Mutating a minibinder against a Mesorhizobium DUF3768 protein

The target is a DUF3768 domain-containing protein from Mesorhizobium.

Target sequence: MSRALDGTVIKTRSLNDDLRIHRLGGSIVITSGISALGPSTVRDIISAITAFDGFTSENDPYGEHDCAVMTVSEMKIIWKIDYYDLSRRYHSPGPSDRNVTSRVMTIMRAGEY

Starting binder sequence: SSEVDRMKVQELSEGKYLVEDEKGNYFIIEILGGVVHVTAFYEGKREKFEFKLKEVEEALSEDSSELAEEAKKAVEKLLQVLRERQ

A model of the two together, with the target as the first chain:
């Protein structure tokens, strides 16, 4: 029998997956490096993020499904969900509690040497 | 050092940055509420680091894992870049 994750982590993961997969419960921010690729490419990147299932104990050691580094059409993409309090001045006091958390996913391009 | 000098900084939004080194490491750094938050990606691994802004030089001098040392270099580069924008 697999060891169960902590209940707080399970809730946080679920809220993160809701944002990543279903666009629910938070905001998605695209950096200028991503938006410059054009709307068709941006849609492809967002679709790839929705479909991502490559979480491992090494790249997701806390089990939150909150970020990943991906290659999409030969571009290095990083997405990351951050948890803020409702004022967005501090990190959330309780990332598993959607009533006190402003959840924001940022999509960025890396490796642009 | 020249390693730090060759790192590149991209501003993602106000107070949030991506720092990349020549080794293929990525560091997402956010300065928020007096705290420096680092998410580091290195050879398929990911780690989080936090430093109080006022204590960052002491934290940078402490012994740590190889990934923590690279994260400290990324913070050093970011602080250099931010000072140069004054």
């Amino acid at each position: 029998m697999s060891r169960a994750l902590d209940g707080t982590v399970i809730k946080t993961r679920s809220l993160n997956d809701d944002l990543r997969i279903h666009r629910l419960g938070g905001s998605i921010v695209i950096t200028s490096g991503i938006s410059a690729l054009g709307p068709s490419t941006v849609r492809d990147i967002i679709s790839a993020i929705t479909a991502f299932d490559g979480f491992t104990s090494e790249n997701d050691p806390y089990g939150e499904h909150d970020c990943a580094v991906m290659t999409v059409s030969e571009m290095k993409i990083i997405w990351k969900i951050d948890y803020y309090d409702l004022s967005r001045r501090y990190h959330s006091p309780g990332p598993s509690d959607r009533n006190v958390t402003s959840r924001v996913m940022t999509i960025m391009r890396a490796g642009e040497y | 050092s020249s390693e730090v000098d060759r790192m590149k900084v991209q501003e993602l939004s106000e107070g949030k940055y991506l720092v990349e080194d020549e080794k293929g490491n990525y560091f997402i750094i956010e300065i928020l509420g007096g705290v420096v938050h680092v998410t580091a990606f290195y050879e398929g691994k990911r780690e989080k680091f936090e430093f109080k802004l006022k204590e960052v030089e002491e934290a940078l001098s402490e012994d740590s894992s190889e990934l923590a040392e690279e994260a400290k270099k990324a913070v050093e580069k970011l602080l250099q870049v931010l000072r140069e924008r004054q």

All structures and effects described here are computed predictions, and none has been checked by experiment.

Trial 1. Problem: What does Glu30Asn/Arg46Phe do to the starting binder, the first baseline? Solution: Affinity is expected to stay about the same, so the baseline stands. On binder strand 5, Phe46 gives up arginine's salt bridges to target Asp60 and Asp66, but adds target Tyr62 to its packing against Asn59, Pro61 and Cys67. On strand 3, Asn30 removes a negative charge near target Asp82 and still hydrogen-bonds to target Tyr84, though not to His91. Gains and losses may cancel.

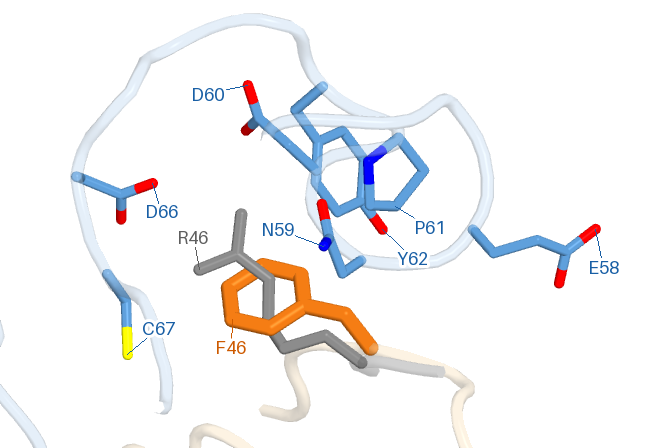
Arg46Phe beside target Asp60, Pro61, Tyr62 and Asp66, with the old side chain gray, the new one orange and target residues blue. Dashes in these pictures mark polar contacts in a single prediction; the text goes by what most predictions agree on, which may be fewer bonds.

Trial 2. Problem: How does Arg46His fare on its own? Solution: It is expected to leave affinity much as it is, and is not kept. Histidine lies against target Pro61, Tyr62 and Cys67 and hydrogen-bonds to the backbone of Asn59. These contacts may roughly offset the loss of the salt bridges and of the main-chain hydrogen bond to target Glu58.

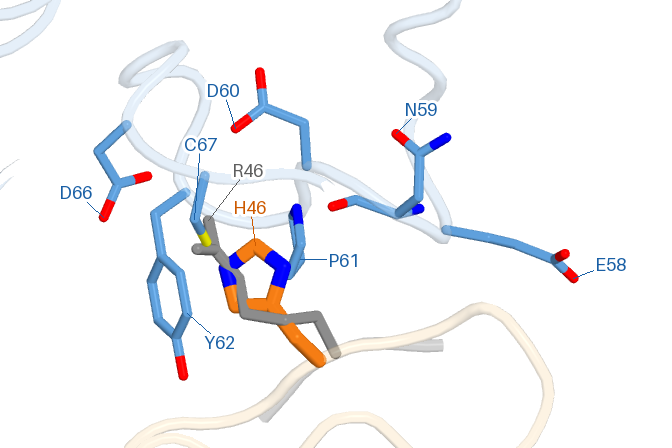
Arg46His with target Glu58, Asn59, Pro61, Tyr62 and Cys67.

Trial 3. Problem: What follows from Leu12Phe on binder strand 1? Solution: Predicted affinity hardly moves, and leucine stays. The ring retains leucine's contacts with target Thr31 and Met108 and also reaches Thr106, which loses its hydrogen bond to binder Lys16. Either hydrophobic side chain seems to cover this patch adequately.

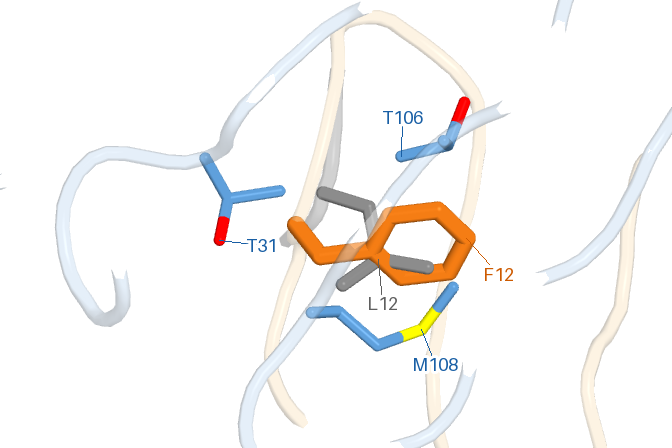
Leu12Phe with target Thr31, Thr106 and Met108.

Trial 4. Problem: What is the effect of Arg46Met? Solution: This mutation is expected to enhance affinity, and it enters the baseline. Methionine preserves the main-chain bond to target Glu58 and the packing against Asn59, Pro61 and Cys67, and adds Tyr62. The salt bridges go, as does the bond from binder Glu30 to target His91. A flexible, nonpolar chain plausibly suits this proline, tyrosine and cysteine surface. Yet phenylalanine and histidine also reach Tyr62, so that contact alone does not explain the gain.

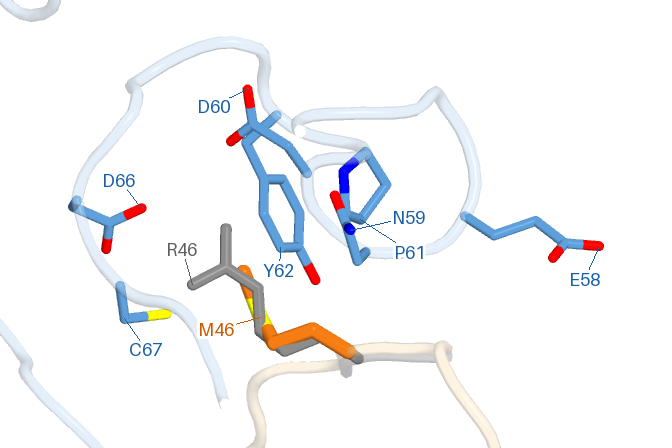
Arg46Met with target Glu58, Asn59, Pro61, Tyr62 and Cys67.

Trial 5. Problem: How does the new baseline respond to Leu18Met/Glu20Arg on strand 2? Solution: The pair is expected to reduce affinity and is dropped. Met18 still meets target Met108 but leaves Ala110. Arg20 only grazes target Gly111, whereas glutamate bonds to its backbone and rests on Ala110. Binder Gln10 also loses its hydrogen bond to the backbone of target Arg109. The hold on this target loop appears to loosen, although neither mutation can be blamed separately.

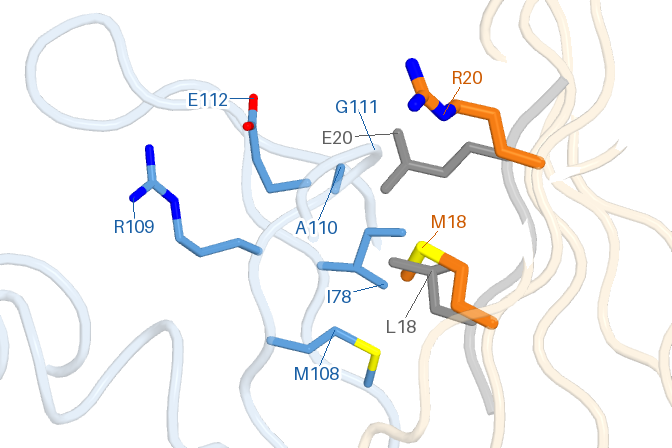
Leu18Met/Glu20Arg with target Met108, Arg109, Ala110 and Gly111.

Trial 6. Problem: What happens with Gln10Arg on strand 1? Solution: No appreciable change in affinity is expected, and the baseline keeps glutamine. Arginine, also a hydrogen-bond donor, maintains the link to the backbone of target Arg109. Binder Leu18 slips off target Met108 and binder Glu20 off target Ala110, apparently at little cost.

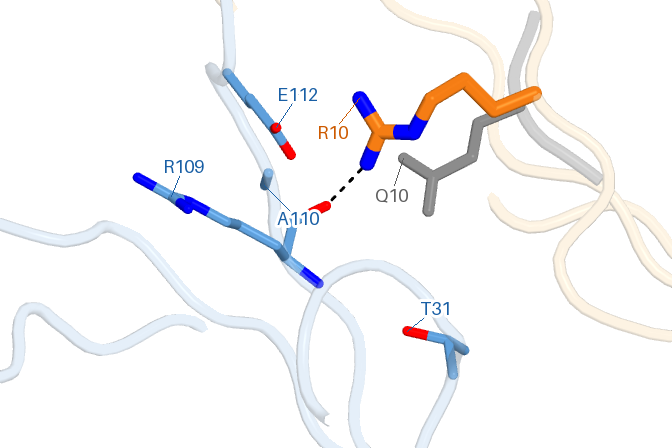
Gln10Arg with target Thr31, Arg109, Ala110 and Glu112.

Trial 7. Problem: What does Tyr26Met do on strand 3? Solution: Expected affinity is about level with the baseline, which is retained. Like tyrosine, methionine lies against target Lys76 and Ile78, and it exchanges Ala110 for Val69. Binder Leu18 again parts from target Met108. An aromatic ring seems unnecessary at position 26.

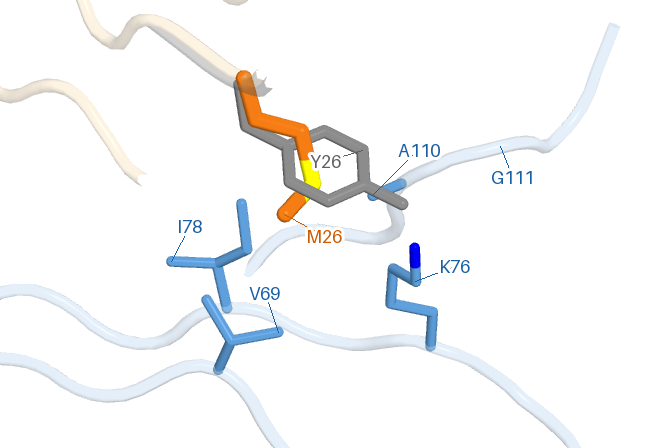
Tyr26Met with target Val69, Lys76, Ile78 and Ala110.

Trial 8. Problem: How does Glu47Val on strand 5 compare with the baseline? Solution: Affinity is expected to be essentially unchanged, and the mutation is set aside. Both side chains merely brush target Tyr62, so there is probably little interaction to gain or lose.

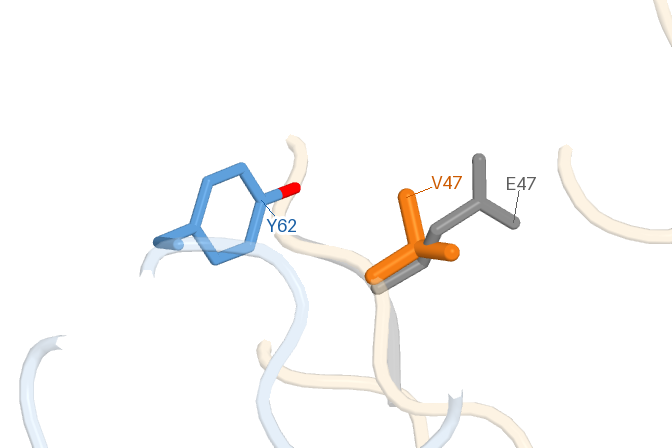
Glu47Val with target Tyr62.

Trial 9. Problem: What comes of Glu30Ser? Solution: Predicted affinity holds steady, and glutamate remains. Serine makes no lasting contact with the target, giving up both packing and hydrogen bonding with Tyr84. It also removes the like charge beside target Asp82, and relief from that repulsion may balance the loss.

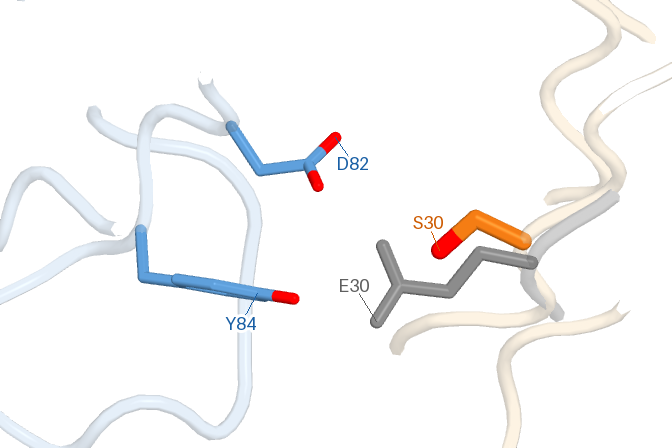
Glu30Ser with target Asp82 and Tyr84.

Trial 10. Problem: What is the result of Leu18Lys/Thr39Gly, on strands 2 and 4? Solution: The combination is expected to reduce affinity sharply and is discarded. In the baseline, Leu18 rests on target Met108 and Ala110, and Thr39 on target Lys80. The variant cannot be placed reliably on the target, so its contacts are unknown. Lysine may bring a charge onto a nonpolar patch, while glycine removes a side chain and tends to destabilize strands. Either or both could be responsible.

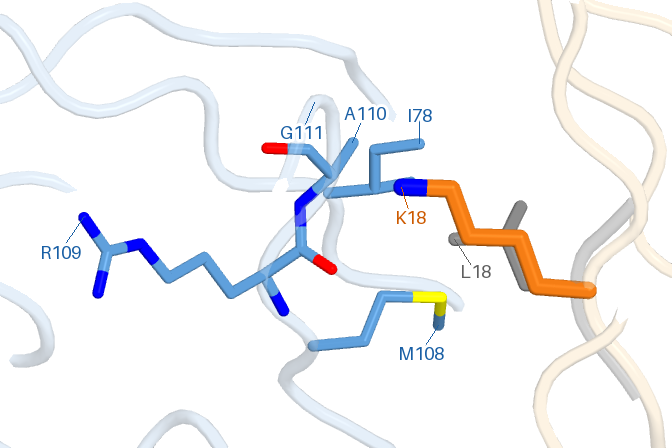
Leu18Lys, with the variant laid onto the baseline's pose, near target Ile78, Met108 and Ala110.

Trial 11. Problem: How does Tyr26Glu/Glu30Asn fare? Solution: Little difference in affinity is expected, and the baseline carries on. Glu26 loses target Ala110 but still lies along Lys76 and Ile78, forming a salt bridge with the lysine that may compensate for the missing ring. Asn30 retains the hydrogen bond to target Tyr84 without placing a charge near Asp82.

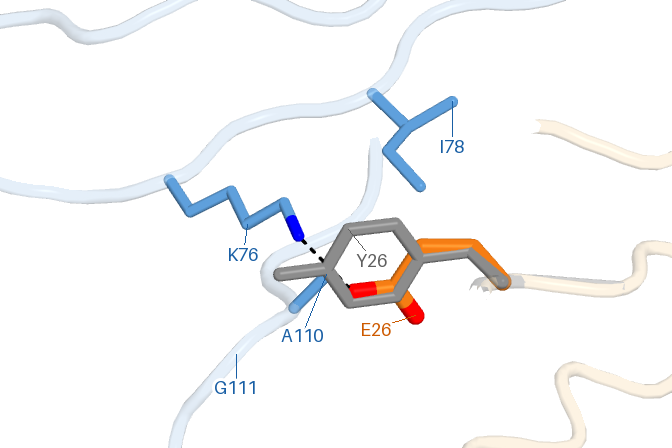
Tyr26Glu with target Lys76, Ile78 and Ala110.

Trial 12. Problem: What does Glu20Leu do? Solution: It is expected to reduce affinity, so glutamate stays. Leucine touches target Gly111, but its side chain cannot hydrogen-bond to that backbone, and it loses Ala110. Binder Gln10 lets go of target Arg109, and binder Leu18 of target Met108. Since trial 6 tolerates the same packing losses, the hydrogen bonds to the target backbone, also missing in trial 5, are the likelier cause.

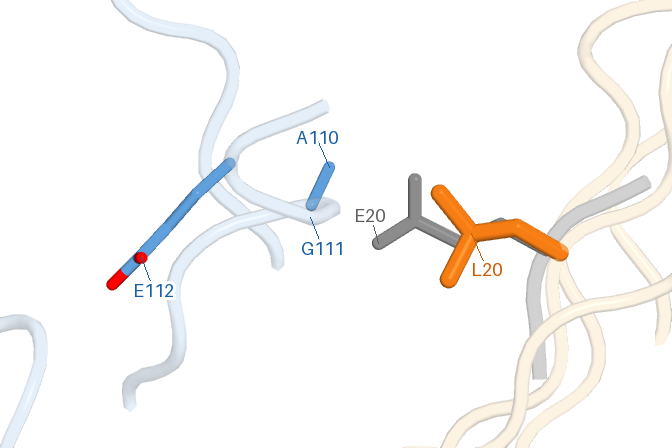
Glu20Leu with target Ala110, Gly111 and Glu112.

Trial 13. Problem: What follows from Lys48Val on strand 5? Solution: This single mutation is expected to reduce affinity greatly and is not kept. In the baseline, Lys48 forms salt bridges with target Glu64 and Asp66, lies against target Tyr62 and bonds to it through its own backbone. The variant has no dependable modelled position on the target. Short, uncharged valine cannot replace those salt bridges, which suggests that lysine anchors the binder to this acidic loop.

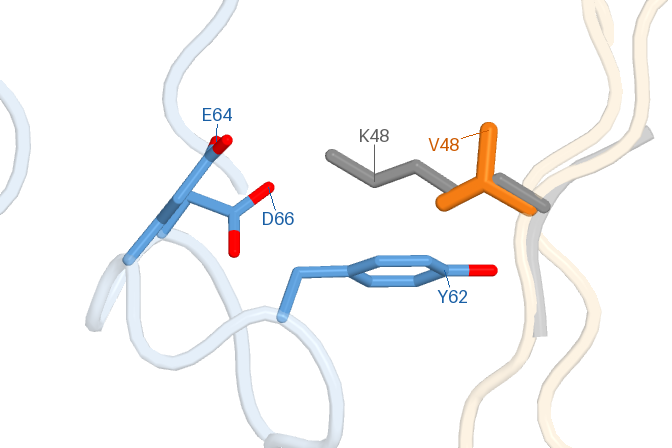
Lys48Val, with the variant laid onto the baseline's pose, near target Tyr62, Glu64 and Asp66.

Trial 14. Problem: What is the effect of Phe41Trp/Met46Phe? Solution: Affinity is expected to remain similar, and neither mutation is adopted. On strand 4, Trp41 adds target Ala68 to the existing contacts with Cys67, Val69 and Ile78. Phe46 covers the same residues as methionine but lacks the main-chain bond to target Glu58. Target Tyr62 now bonds to binder Glu47 instead of the Lys48 backbone, and the backbone of binder Arg6 bonds to target Tyr113. The larger rings seem to fit without a net benefit.

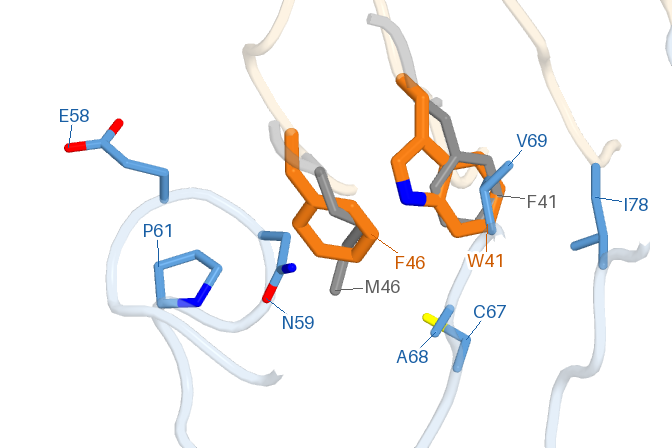
Phe41Trp/Met46Phe with target Glu58, Pro61, Cys67, Ala68, Val69 and Ile78.

Trial 15. Problem: How does Met46Leu compare? Solution: Its expected affinity roughly matches the baseline's, and methionine stays. Leucine keeps the bond to target Glu58 and the packing against Asn59, Pro61 and Cys67, but misses Tyr62. Elsewhere, binder Glu30 gains target His91, binder Phe41 gains target Ala68, and binder Leu18 loses target Met108. An aliphatic chain at position 46 may therefore matter more than reaching Tyr62.

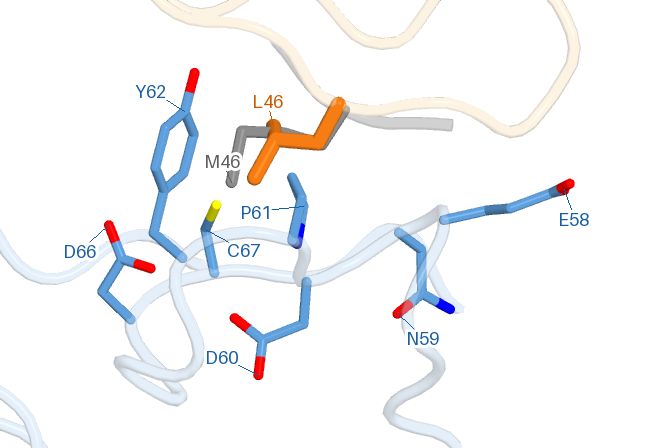
Met46Leu with target Glu58, Asn59, Pro61, Tyr62 and Cys67.

Trial 16. Problem: What happens with Glu30Phe/Leu32Phe on strand 3? Solution: Together they are expected to reduce affinity, and both are dropped. Phe30 touches target Tyr84 without glutamate's hydrogen bond, while position 32 shifts from target Tyr84 and Tyr90 to Arg89, Tyr90 and His91. Binder Lys16 loses its bond to target Thr106 and binder Phe41 gains target Ala68, but both changes also occur harmlessly in trial 3. Neighboring rings may fit this polar patch poorly, though their separate effects are unknown.

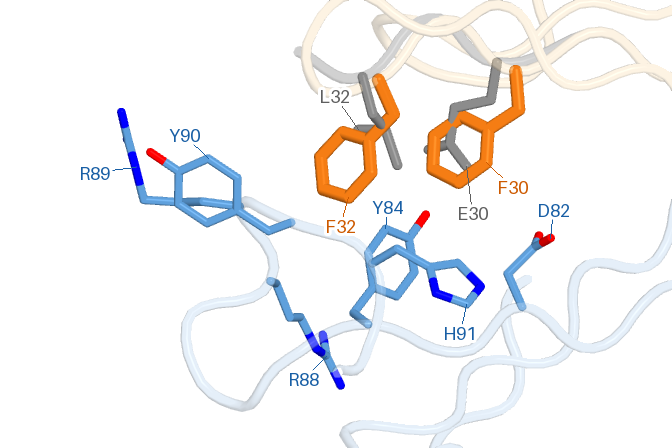
Glu30Phe/Leu32Phe with target Asp82, Tyr84, Arg89, Tyr90 and His91.

Trial 17. Problem: What comes of Asp63Glu/Glu76Arg, in a binder loop and helix 3 respectively? Solution: The pair is expected to enhance affinity and joins the baseline. Neither position makes a lasting target contact before or after. Binder Glu30 regains its hydrogen bond to target His91, but that also happens without benefit in trial 15, so the contacts do not explain the result. An effect on the binder's fold or overall charge is possible, and neither mutation can be credited alone.

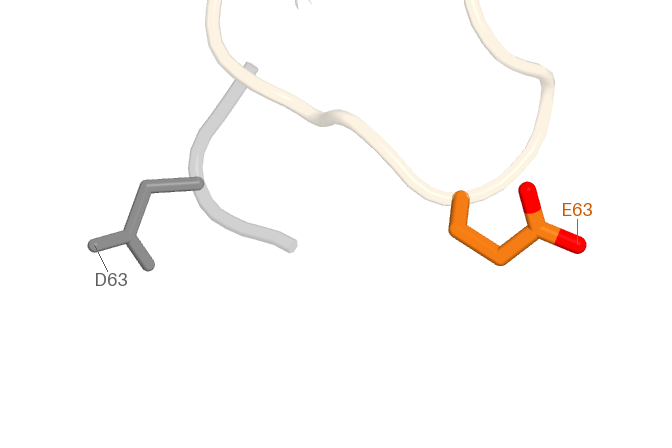
Asp63Glu, with the old binder laid onto the new pose and no target residue close enough to be drawn.

The best design overall carries Arg46Met/Asp63Glu/Glu76Arg. Together these mutations are expected to enhance affinity greatly over the starting binder, and the interface is predicted with confidence.

Final binder sequence: SSEVDRMKVQELSEGKYLVEDEKGNYFIIEILGGVVHVTAFYEGKMEKFEFKLKEVEEALSEESSELAEEAKKAVRKLLQVLRERQ

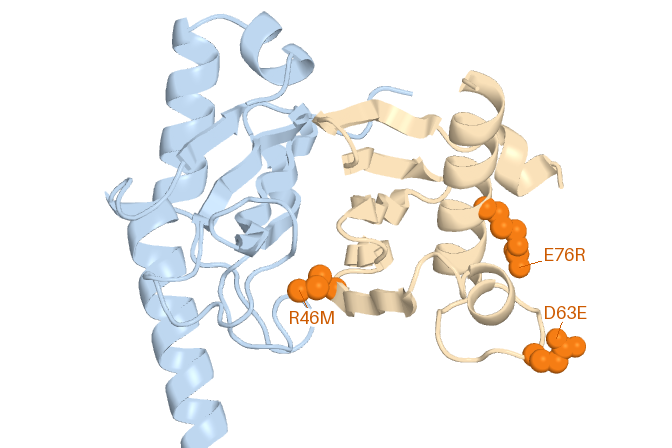
The whole final complex, with the target pale blue, the binder pale orange and the side chains of Arg46Met/Asp63Glu/Glu76Arg as orange spheres.

For this target, the predictions favor binder strands that combine nonpolar packing with specific polar anchors. Single mutations point most clearly to binder Lys48, whose long, positive side chain meets target Glu64 and Asp66, and to binder Glu20, which hydrogen-bonds to the backbone of target Gly111. Nearby, either glutamine or arginine at binder position 10 can bond to the backbone of target Arg109. At binder position 46, the predictions prefer methionine to arginine against target Pro61 and Cys67, with leucine doing about as well as methionine. Phenylalanine, tried there only alongside other mutations, gives no clear advantage.

Hydrophobic binder residues Leu12, Leu18, Ile28 and Phe41 cover the target surface around Val69, Ile78 and Met108, and larger rings at 12 and 41 bring no evident gain. Binder positions 26 and 47 accept the substitutions tried, and position 30 accepts small polar residues. The predictions argue against replacing binder Lys48 or Glu20 with a nonpolar side chain, and against the pairs Leu18Lys/Thr39Gly, Leu18Met/Glu20Arg and Glu30Phe/Leu32Phe. They favor keeping the polar anchors and the hydrophobic cover intact, with an aliphatic residue at 46 and Asp63Glu/Glu76Arg retained as a pair away from the interface.